# Minibinder design review: Helicobacter SixA

The target is the phosphohistidine phosphatase SixA from Helicobacter.

Target sequence: MRLILVRHAKAEDRKQWEGEDDLKRPLTLKGKKQAKKIAKYLHKRYPEVDAIISSLALRACDTAKYIAKLQKHSTFFLSPYLNPEVGIDGYNKHQDEIEEDWQTLVIVGHEPTISEFVKNICSKGELNIKIHKGCVIELEREGNENWALIGLRNF

Starting binder: GLTMDEGKAIALRTMRELKAKYNLTAEQSYDVFKIYIDEQAHKATNEESLERLLEETAREYLAR

Backbone model:
């Protein structure tokens, strides 16, 4: 089973965004190009994604939608538990889906929570990684309780 | 009413069932679920109403 964690692609700068609701802050043109590259990479590497789960933030949803366009047989789900202010407790609410007997699960979310989650499942908190916007992290289950970090790729 | 944990579990299962029943693509699943969240989720008070509302959303989406 493979777990793919994607930090949403580049969004409008928060300091320059005039909207009241940060969850509605959109992807930039560069962010859309990143999301297309991510989608093509994932489709070539994982042609059979079982599910795609995204936060409700527009920047995450739109990143995930590009992925879904090339993963036509996947189930797509939106989860407020993955929203940026929820933190690691929200990701833990998806433990059943992460432990599901699927081949590949994609989660589109936010920092710093993605880093915290990876550290917890791969290294008991000892791993130090930097995850940029549009980064794809690939984890593979090795036995019941072990996850291997098999990829970290920026786009 | 439903807790968020119960609602998540039911919605995920229901979306998997609806995807199979109506042969939805992943993009169609996104559209259906987004419409449900935006317009119908506040009306869901139990498992049966959640399942019914989500399926009604799927059917209306496909009829467009």
């Amino acid at each position: 089973m493979r777990l793919i964690l994607v930090r949403h692609a580049k969004a409008e700068d928060r300091k320059q965004w005039e909207g009241e609701d940060d969850l509605k802050r959109p992807l930039t043109l560069k962010g859309k190009k990143q999301a297309k590259k991510i989608a093509k990479y994932l489709h070539k590497r994982y042609p059979e994604v079982d599910a795609i789960i995204s936060s409700l933030a527009l920047r995450a949803c739109d990143t995930a939608k590009y992925i879904a366009k090339l993963q036509k047989h996947s189930t797509f789900f939106l989860s407020p538990y993955l929203n940026p202010e929820v933190g690691i407790d929200g990701y833990n609410k998806h433990q059943d889906e992460i432990e599901e007997d699927w081949q590949t699960l994609v989660i589109v979310g936010h920092e710093p929570t993605i880093s915290e989650f990876v550290k917890n499942i791969c290294s008991k908190g000892e791993l130090n990684i930097k995850i940029h916007k549009g980064c794809v992290i690939e984890l593979e289950r090795e036995g019941n309780e072990n996850w291997a970090l098999i990829g970290l790729r920026n786009f | 009413g439903l807790t968020m944990d119960e609602g998540k579990a039911i919605a995920l299962r229901t979306m998997r069932e609806l995807k199979a029943k109506y042969n939805l693509t992943a993009e169609q699943s996104y559209d259906v679920f987004k419409i449900y969240i935006d317009e119908q989720a506040h009306k869901a008070t139990n498992e049966e109403s959640l399942e019914r509302l989500l399926e009604e959303t799927a059917r209306e989406y496909l009829a467009r």

All structures and binding effects here are computed rather than measured, and may be mistaken.

## The target's strand and its neighbours

Design 1 makes Phe33Gln in binder helix 2, where the phenylalanine rests against target Phe77 and Leu78. The change is predicted to help binding greatly, and this design becomes the incumbent. Glutamine keeps both contacts and hydrogen-bonds to the backbone of target Phe76 and Leu78. Its amide probably satisfies exposed strand backbone groups that a phenyl ring can only cover.

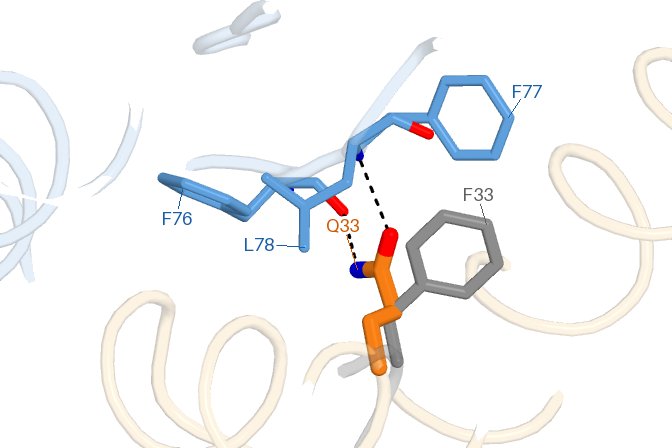
Phe33Gln beside target Phe76, Phe77 and Leu78, with the old side chain gray, the new one orange and target residues blue. The close-ups each come from a single predicted structure, whose polar contacts are dashed; the text goes by what most predictions agree on, which may be fewer bonds.

Design 2 makes Lys8Tyr in binder helix 1. The lysine touches target Phe77, Tyr81 and His94, bonds to the Lys93 backbone and pairs with Glu97. Introducing tyrosine leaves predicted affinity about the same, so the incumbent stays. The ring meets target Ser79, Tyr81 and His94 and hydrogen-bonds to Glu97, apparently a fair exchange for the salt bridge.

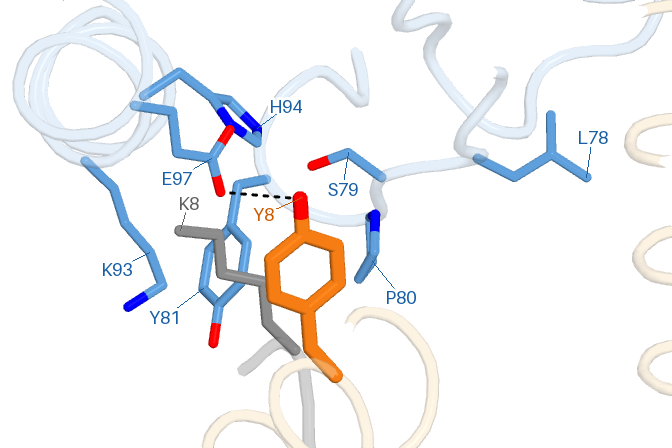
Lys8Tyr with target Ser79, Tyr81, His94 and Glu97.

Design 3 combines Leu12Ile and Ala26Arg. The leucine contacts target Phe77 and Glu97; the alanine sits against target Ala68 and Ser74, bonding backbone to backbone with Lys72. Under these mutations, predicted affinity falls steeply. No reliable pose emerges, so contacts cannot explain the loss, though arginine may be too large for its site.

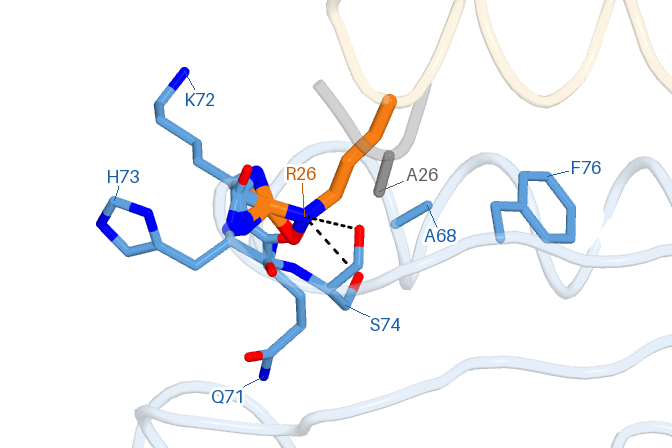
Ala26Arg near target Ala68, Lys72 and Ser74.

Design 4, Tyr30Ala, removes a helix 2 ring lying against target Cys61, Lys65, Phe76 and Leu78. Predicted binding is essentially unchanged from the incumbent, which stays. Alanine still reaches target Lys65 and Phe76, and binder Arg16 gains a salt bridge to target Glu99. Either the ring adds little or shifts elsewhere compensate.

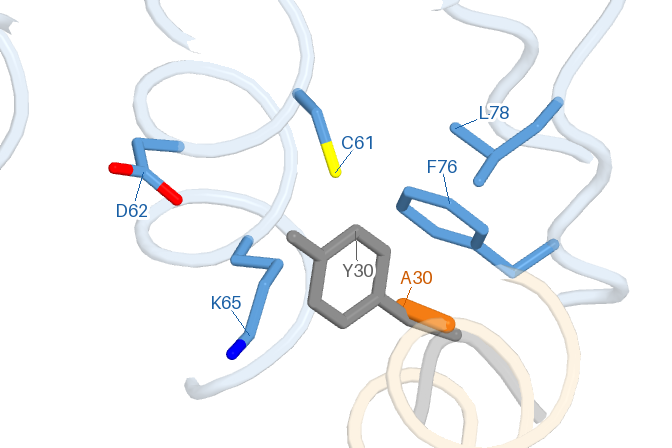
Tyr30Ala with target Cys61, Lys65, Phe76 and Leu78.

## Helix 1 near target Tyr81 and Glu97

Design 5 pairs Lys8Tyr with Leu12Lys, replacing the lysine that bridges to target Glu97 and the leucine beside target Phe77 and Glu97. The variant is predicted to outperform the incumbent, and both mutations carry forward. Binder Lys12 takes over the salt bridge and still touches Phe77, while Tyr8 spreads across target Ser79, Pro80, Tyr81, Lys93 and His94. Since Lys8Tyr alone is neutral, Leu12Lys appears to make the difference in this pairing, probably by restoring the charge.

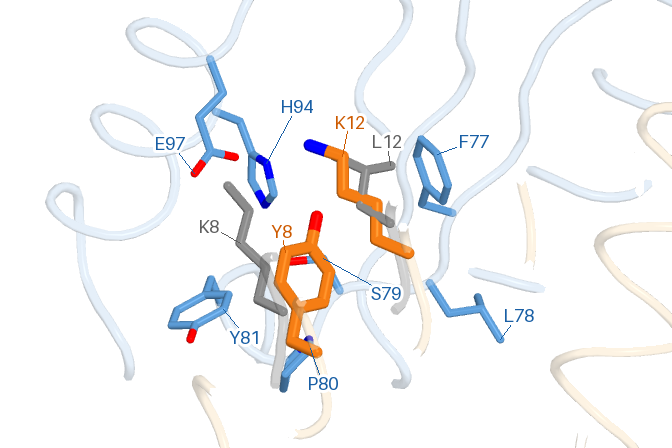
Lys8Tyr and Leu12Lys around target Phe77, Tyr81 and Glu97.

Design 6 makes Tyr8Ser, Ala26Ile and Tyr30Leu, at positions facing the target's Tyr81 patch, Ala68 and Lys65 respectively. The computed verdict is strongly detrimental. Serine hydrogen-bonds to target Glu97 but gives up the ring's packing, isoleucine loses the backbone bond to target Lys72, and leucine keeps most of its site. Given the tolerance for alanine at 30, the first two mutations are likelier causes.

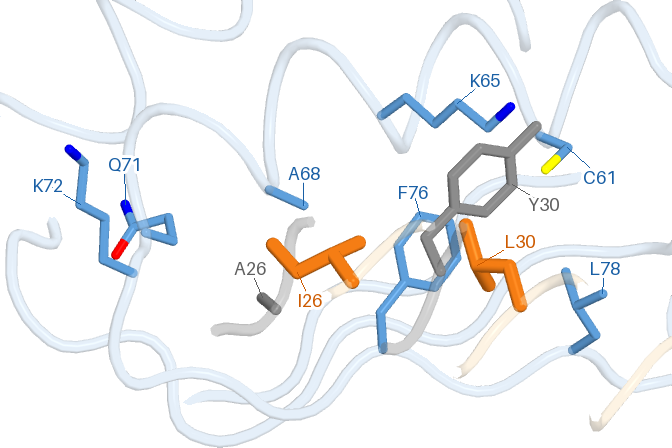
Tyr30Leu and Ala26Ile with target Lys65, Ala68, Lys72 and Phe76.

Design 7 makes Tyr8Phe on the target's Tyr81 patch and Arg16Lys, where arginine touches target Phe77 and pairs with Glu99. The change is predicted to be neutral for binding and is not kept. Both replacements reproduce the old contacts, suggesting that a ring and a positive charge suffice here.

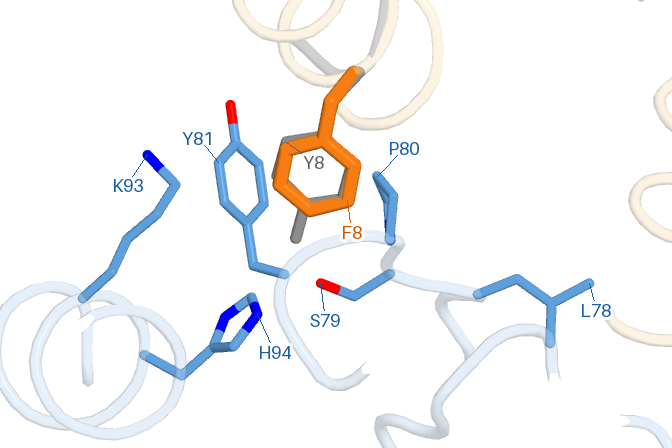
Tyr8Phe among target Pro80, Tyr81, Lys93 and His94.

## Helix 2 and the binder's N-terminal end

Design 8 combines Asp5Leu and Ala26His. The aspartate hydrogen-bonds to target Tyr81, and the alanine holds the backbone bond to target Lys72. Introducing the pair sharply lowers predicted affinity. Leucine touches target Lys93 and bonds to Tyr81 through its backbone, while histidine trades Lys72 for the backbones of target Ala68 and Gln71. Binder Met4 and Tyr8 both leave target Pro80, so added bulk may be displacing the binder.

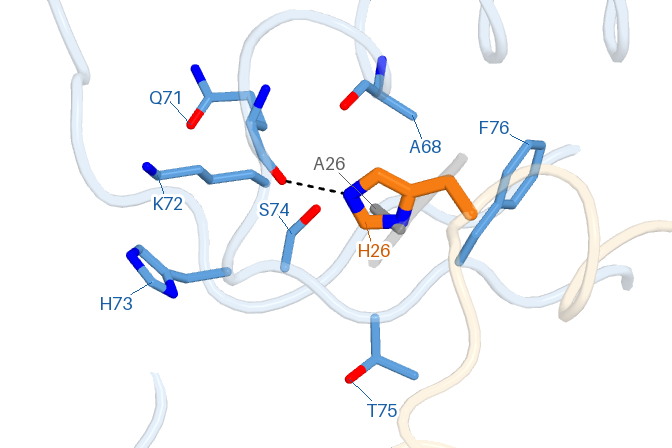
Ala26His beside target Ala68, Gln71, Lys72 and Ser74.

Design 9, Gln33Lys, replaces the amide bonded to the backbone of target Phe76 and Leu78. Under this mutation, modelled affinity goes far down. Lysine touches Leu78 but makes neither bond. It can donate hydrogen bonds but cannot accept them, which supports the view that this strand favors a side chain able to do both.

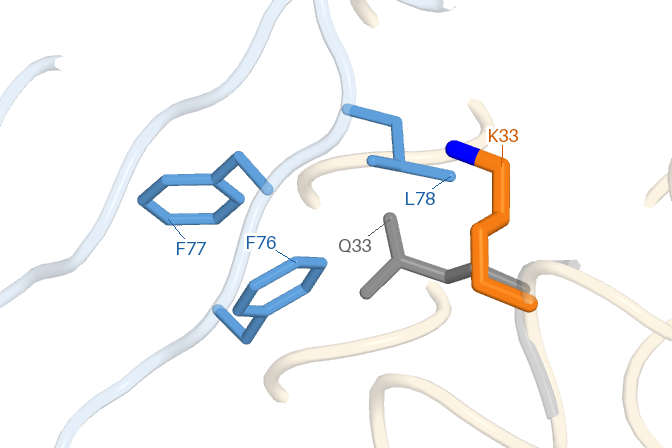
Gln33Lys against target Phe76, Phe77 and Leu78.

Design 10 makes Asp5Phe, Ala11Phe and Tyr30Trp. The aspartate bonds to target Tyr81, the alanine has no lasting contact, and the tyrosine lies across target Cys61, Lys65, Phe76 and Leu78. Predicted binding improves on the incumbent, and all three carry forward. Binder Phe5 covers target Pro80, Tyr81 and Val86, Phe11 only grazes Leu78, and Trp30 hydrogen-bonds to the Cys61 backbone. Binder Tyr8 also gains a bond to the target's Leu78 backbone. Extra nonpolar burial and the new bonds plausibly help, but no mutation is isolated.

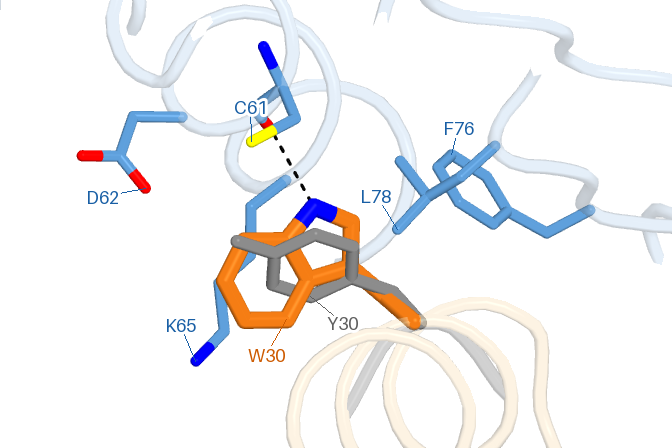
Tyr30Trp with target Cys61, Lys65 and Phe76.

Design 11 makes Phe5Gly, Ala26Ser and Glu27Lys. The phenylalanine covers the target's Pro80 patch, the alanine adjoins target Ala68 and Ser74, and the glutamate lies along target Lys65 and Lys69. The variant is expected to perform far worse than the incumbent. Glycine makes only a backbone bond to target Tyr81, and the other two lose steady contact. Lost packing and repulsion between lysines could both contribute.

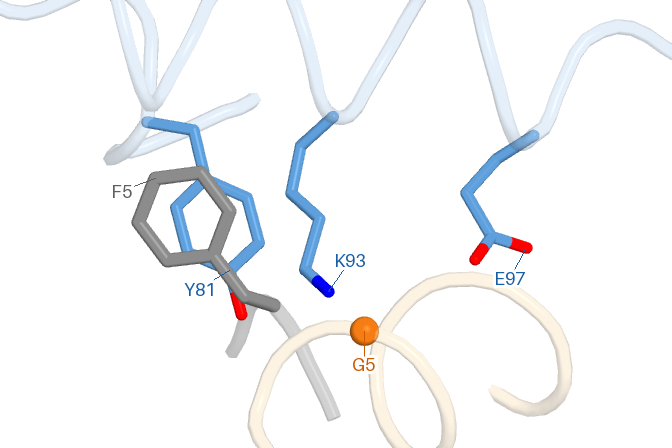
Phe5Gly near target Tyr81, Lys93 and Glu97, with the old binder laid onto the new pose.

## Along the strand and its flanks

Design 12 makes Tyr8Thr, Thr25Asp and Gln33Leu. The tyrosine and glutamine both bond to the target strand's backbone, while the threonine, in a binder loop, brushes target Lys72. The prediction judges this set highly detrimental. It yields no dependable pose to interpret, although leucine cannot make glutamine's hydrogen bonds and threonine lacks tyrosine's reach.

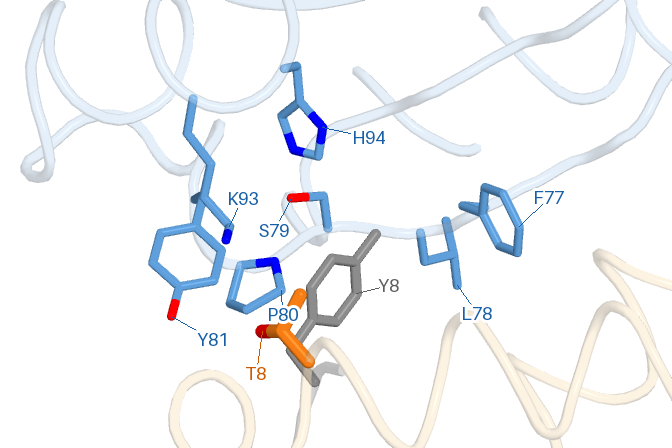
Tyr8Thr near target Leu78, Tyr81 and His94, with the variant laid onto the earlier design's pose.

Design 13 pairs Arg16Leu with Ser29Tyr. The arginine touches target Phe77 and bridges to Glu99; the serine scarcely reaches target Phe76. The change is predicted to hurt binding badly. Leucine retains Phe77 and tyrosine meets Phe76, but the Glu99 bridge disappears, as do the bridge from binder Lys12 to target Glu97 and Tyr8's hold on target Leu78. The new packing seemingly cannot repay those losses.

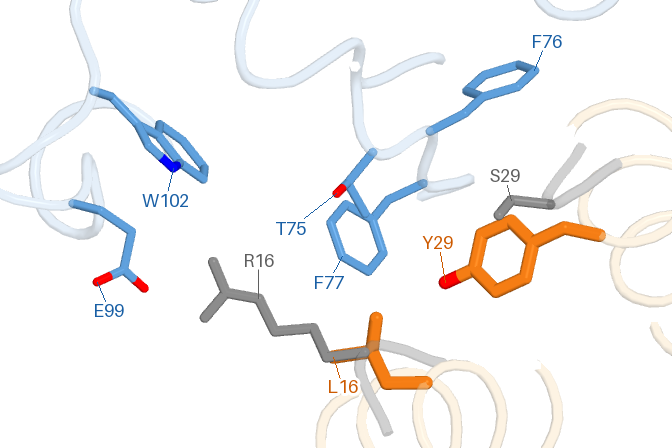
Arg16Leu and Ser29Tyr with target Phe76, Phe77 and Glu99.

Design 14 makes Ala26His, Glu27Gln and Asp31Tyr. The alanine bonds to the target's Lys72 backbone, the glutamate touches target Lys65 and Lys69, and the aspartate pairs with Lys65. Introducing all three greatly lowers computed affinity. Histidine keeps only target Ala68, and the others make no persistent contact. Removing two acids beside a basic helix probably costs attraction, and histidine may add crowding.

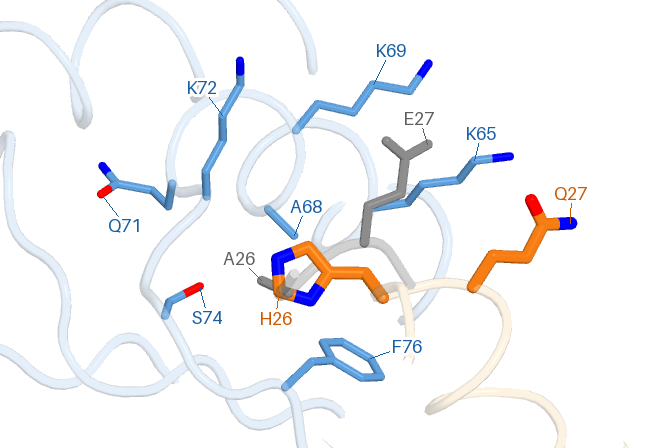
Ala26His and Glu27Gln near target Lys65, Ala68, Lys69 and Lys72.

Design 15 combines Lys12Asn and Lys19Tyr. The first lysine touches target Phe77 and pairs with Glu97; the second touches target Thr75 and bonds to the His73 and Ser74 backbones. Under these mutations, expected affinity drops heavily. Asparagine keeps Phe77 without the salt bridge, tyrosine keeps Ser74 and Thr75 without His73, and binder Tyr8 leaves target Leu78. Losing either positive charge could be responsible.

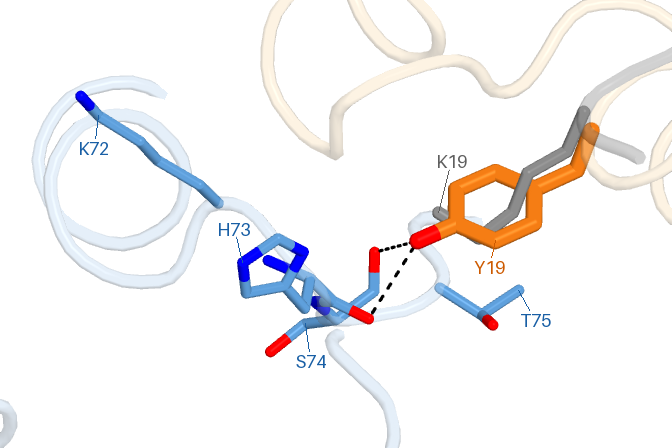
Lys19Tyr beside target His73, Ser74 and Thr75.

Design 16 makes Phe5Trp, Phe11Thr and Trp30Asn. The old rings respectively cover the target's Pro80 patch, skim its Leu78, and lie against its Cys61, Lys65 and Phe76. Predicted binding is much weaker than the incumbent's. The binder cannot be placed with confidence, leaving the cause open; excess bulk at 5 and lost packing at 30 are both candidates.

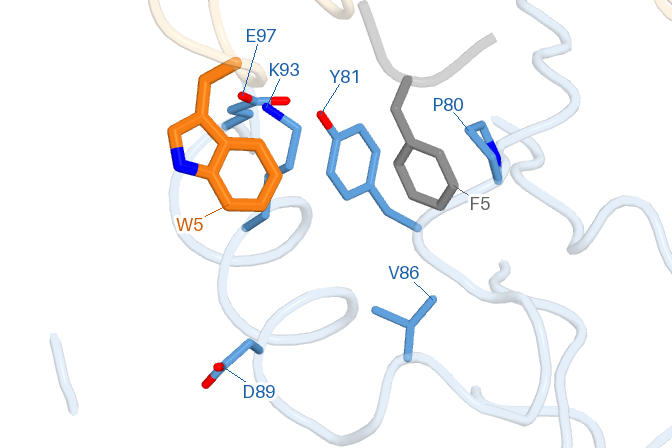
Phe5Trp near target Pro80, Tyr81 and Val86, with the variant laid onto the earlier design's pose.

## The whole interface

Design 10 is the best overall and is predicted to bind far better than the start. It carries Asp5Phe, Lys8Tyr, Ala11Phe, Leu12Lys, Tyr30Trp and Phe33Gln.

Final binder: GLTMFEGYAIFKRTMRELKAKYNLTAEQSWDVQKIYIDEQAHKATNEESLERLLEETAREYLAR

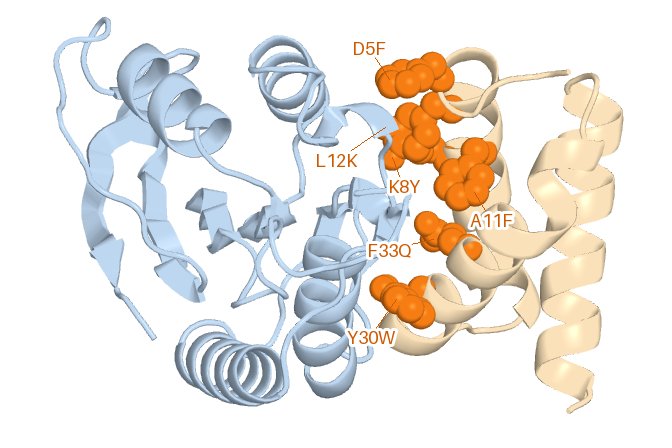
The final complex, with the target pale blue, the binder pale orange and side chains that differ from the start as orange spheres.

The predictions most clearly favor glutamine at binder position 33, bonded to the backbone of target Phe76 and Leu78; phenylalanine and lysine each fare far worse. On helix 1 they favor an aromatic ring at 8 together with lysine at 12 for target Glu97, and accept arginine or lysine at 16 for Glu99. Phe5, Phe11 and Trp30 are favored as a set, although Phe11 makes little contact and position 30 tolerates alanine in an earlier background.

The remaining preferences rest on combined mutations and are less certain. They point to keeping alanine at binder position 26, lysine at 19 for the target's His73 loop, and acids at 27 and 31 facing target Lys65 and Lys69. They argue against enlarging position 26, shrinking the rings at 5 and 8, or removing complementary charges from either helix.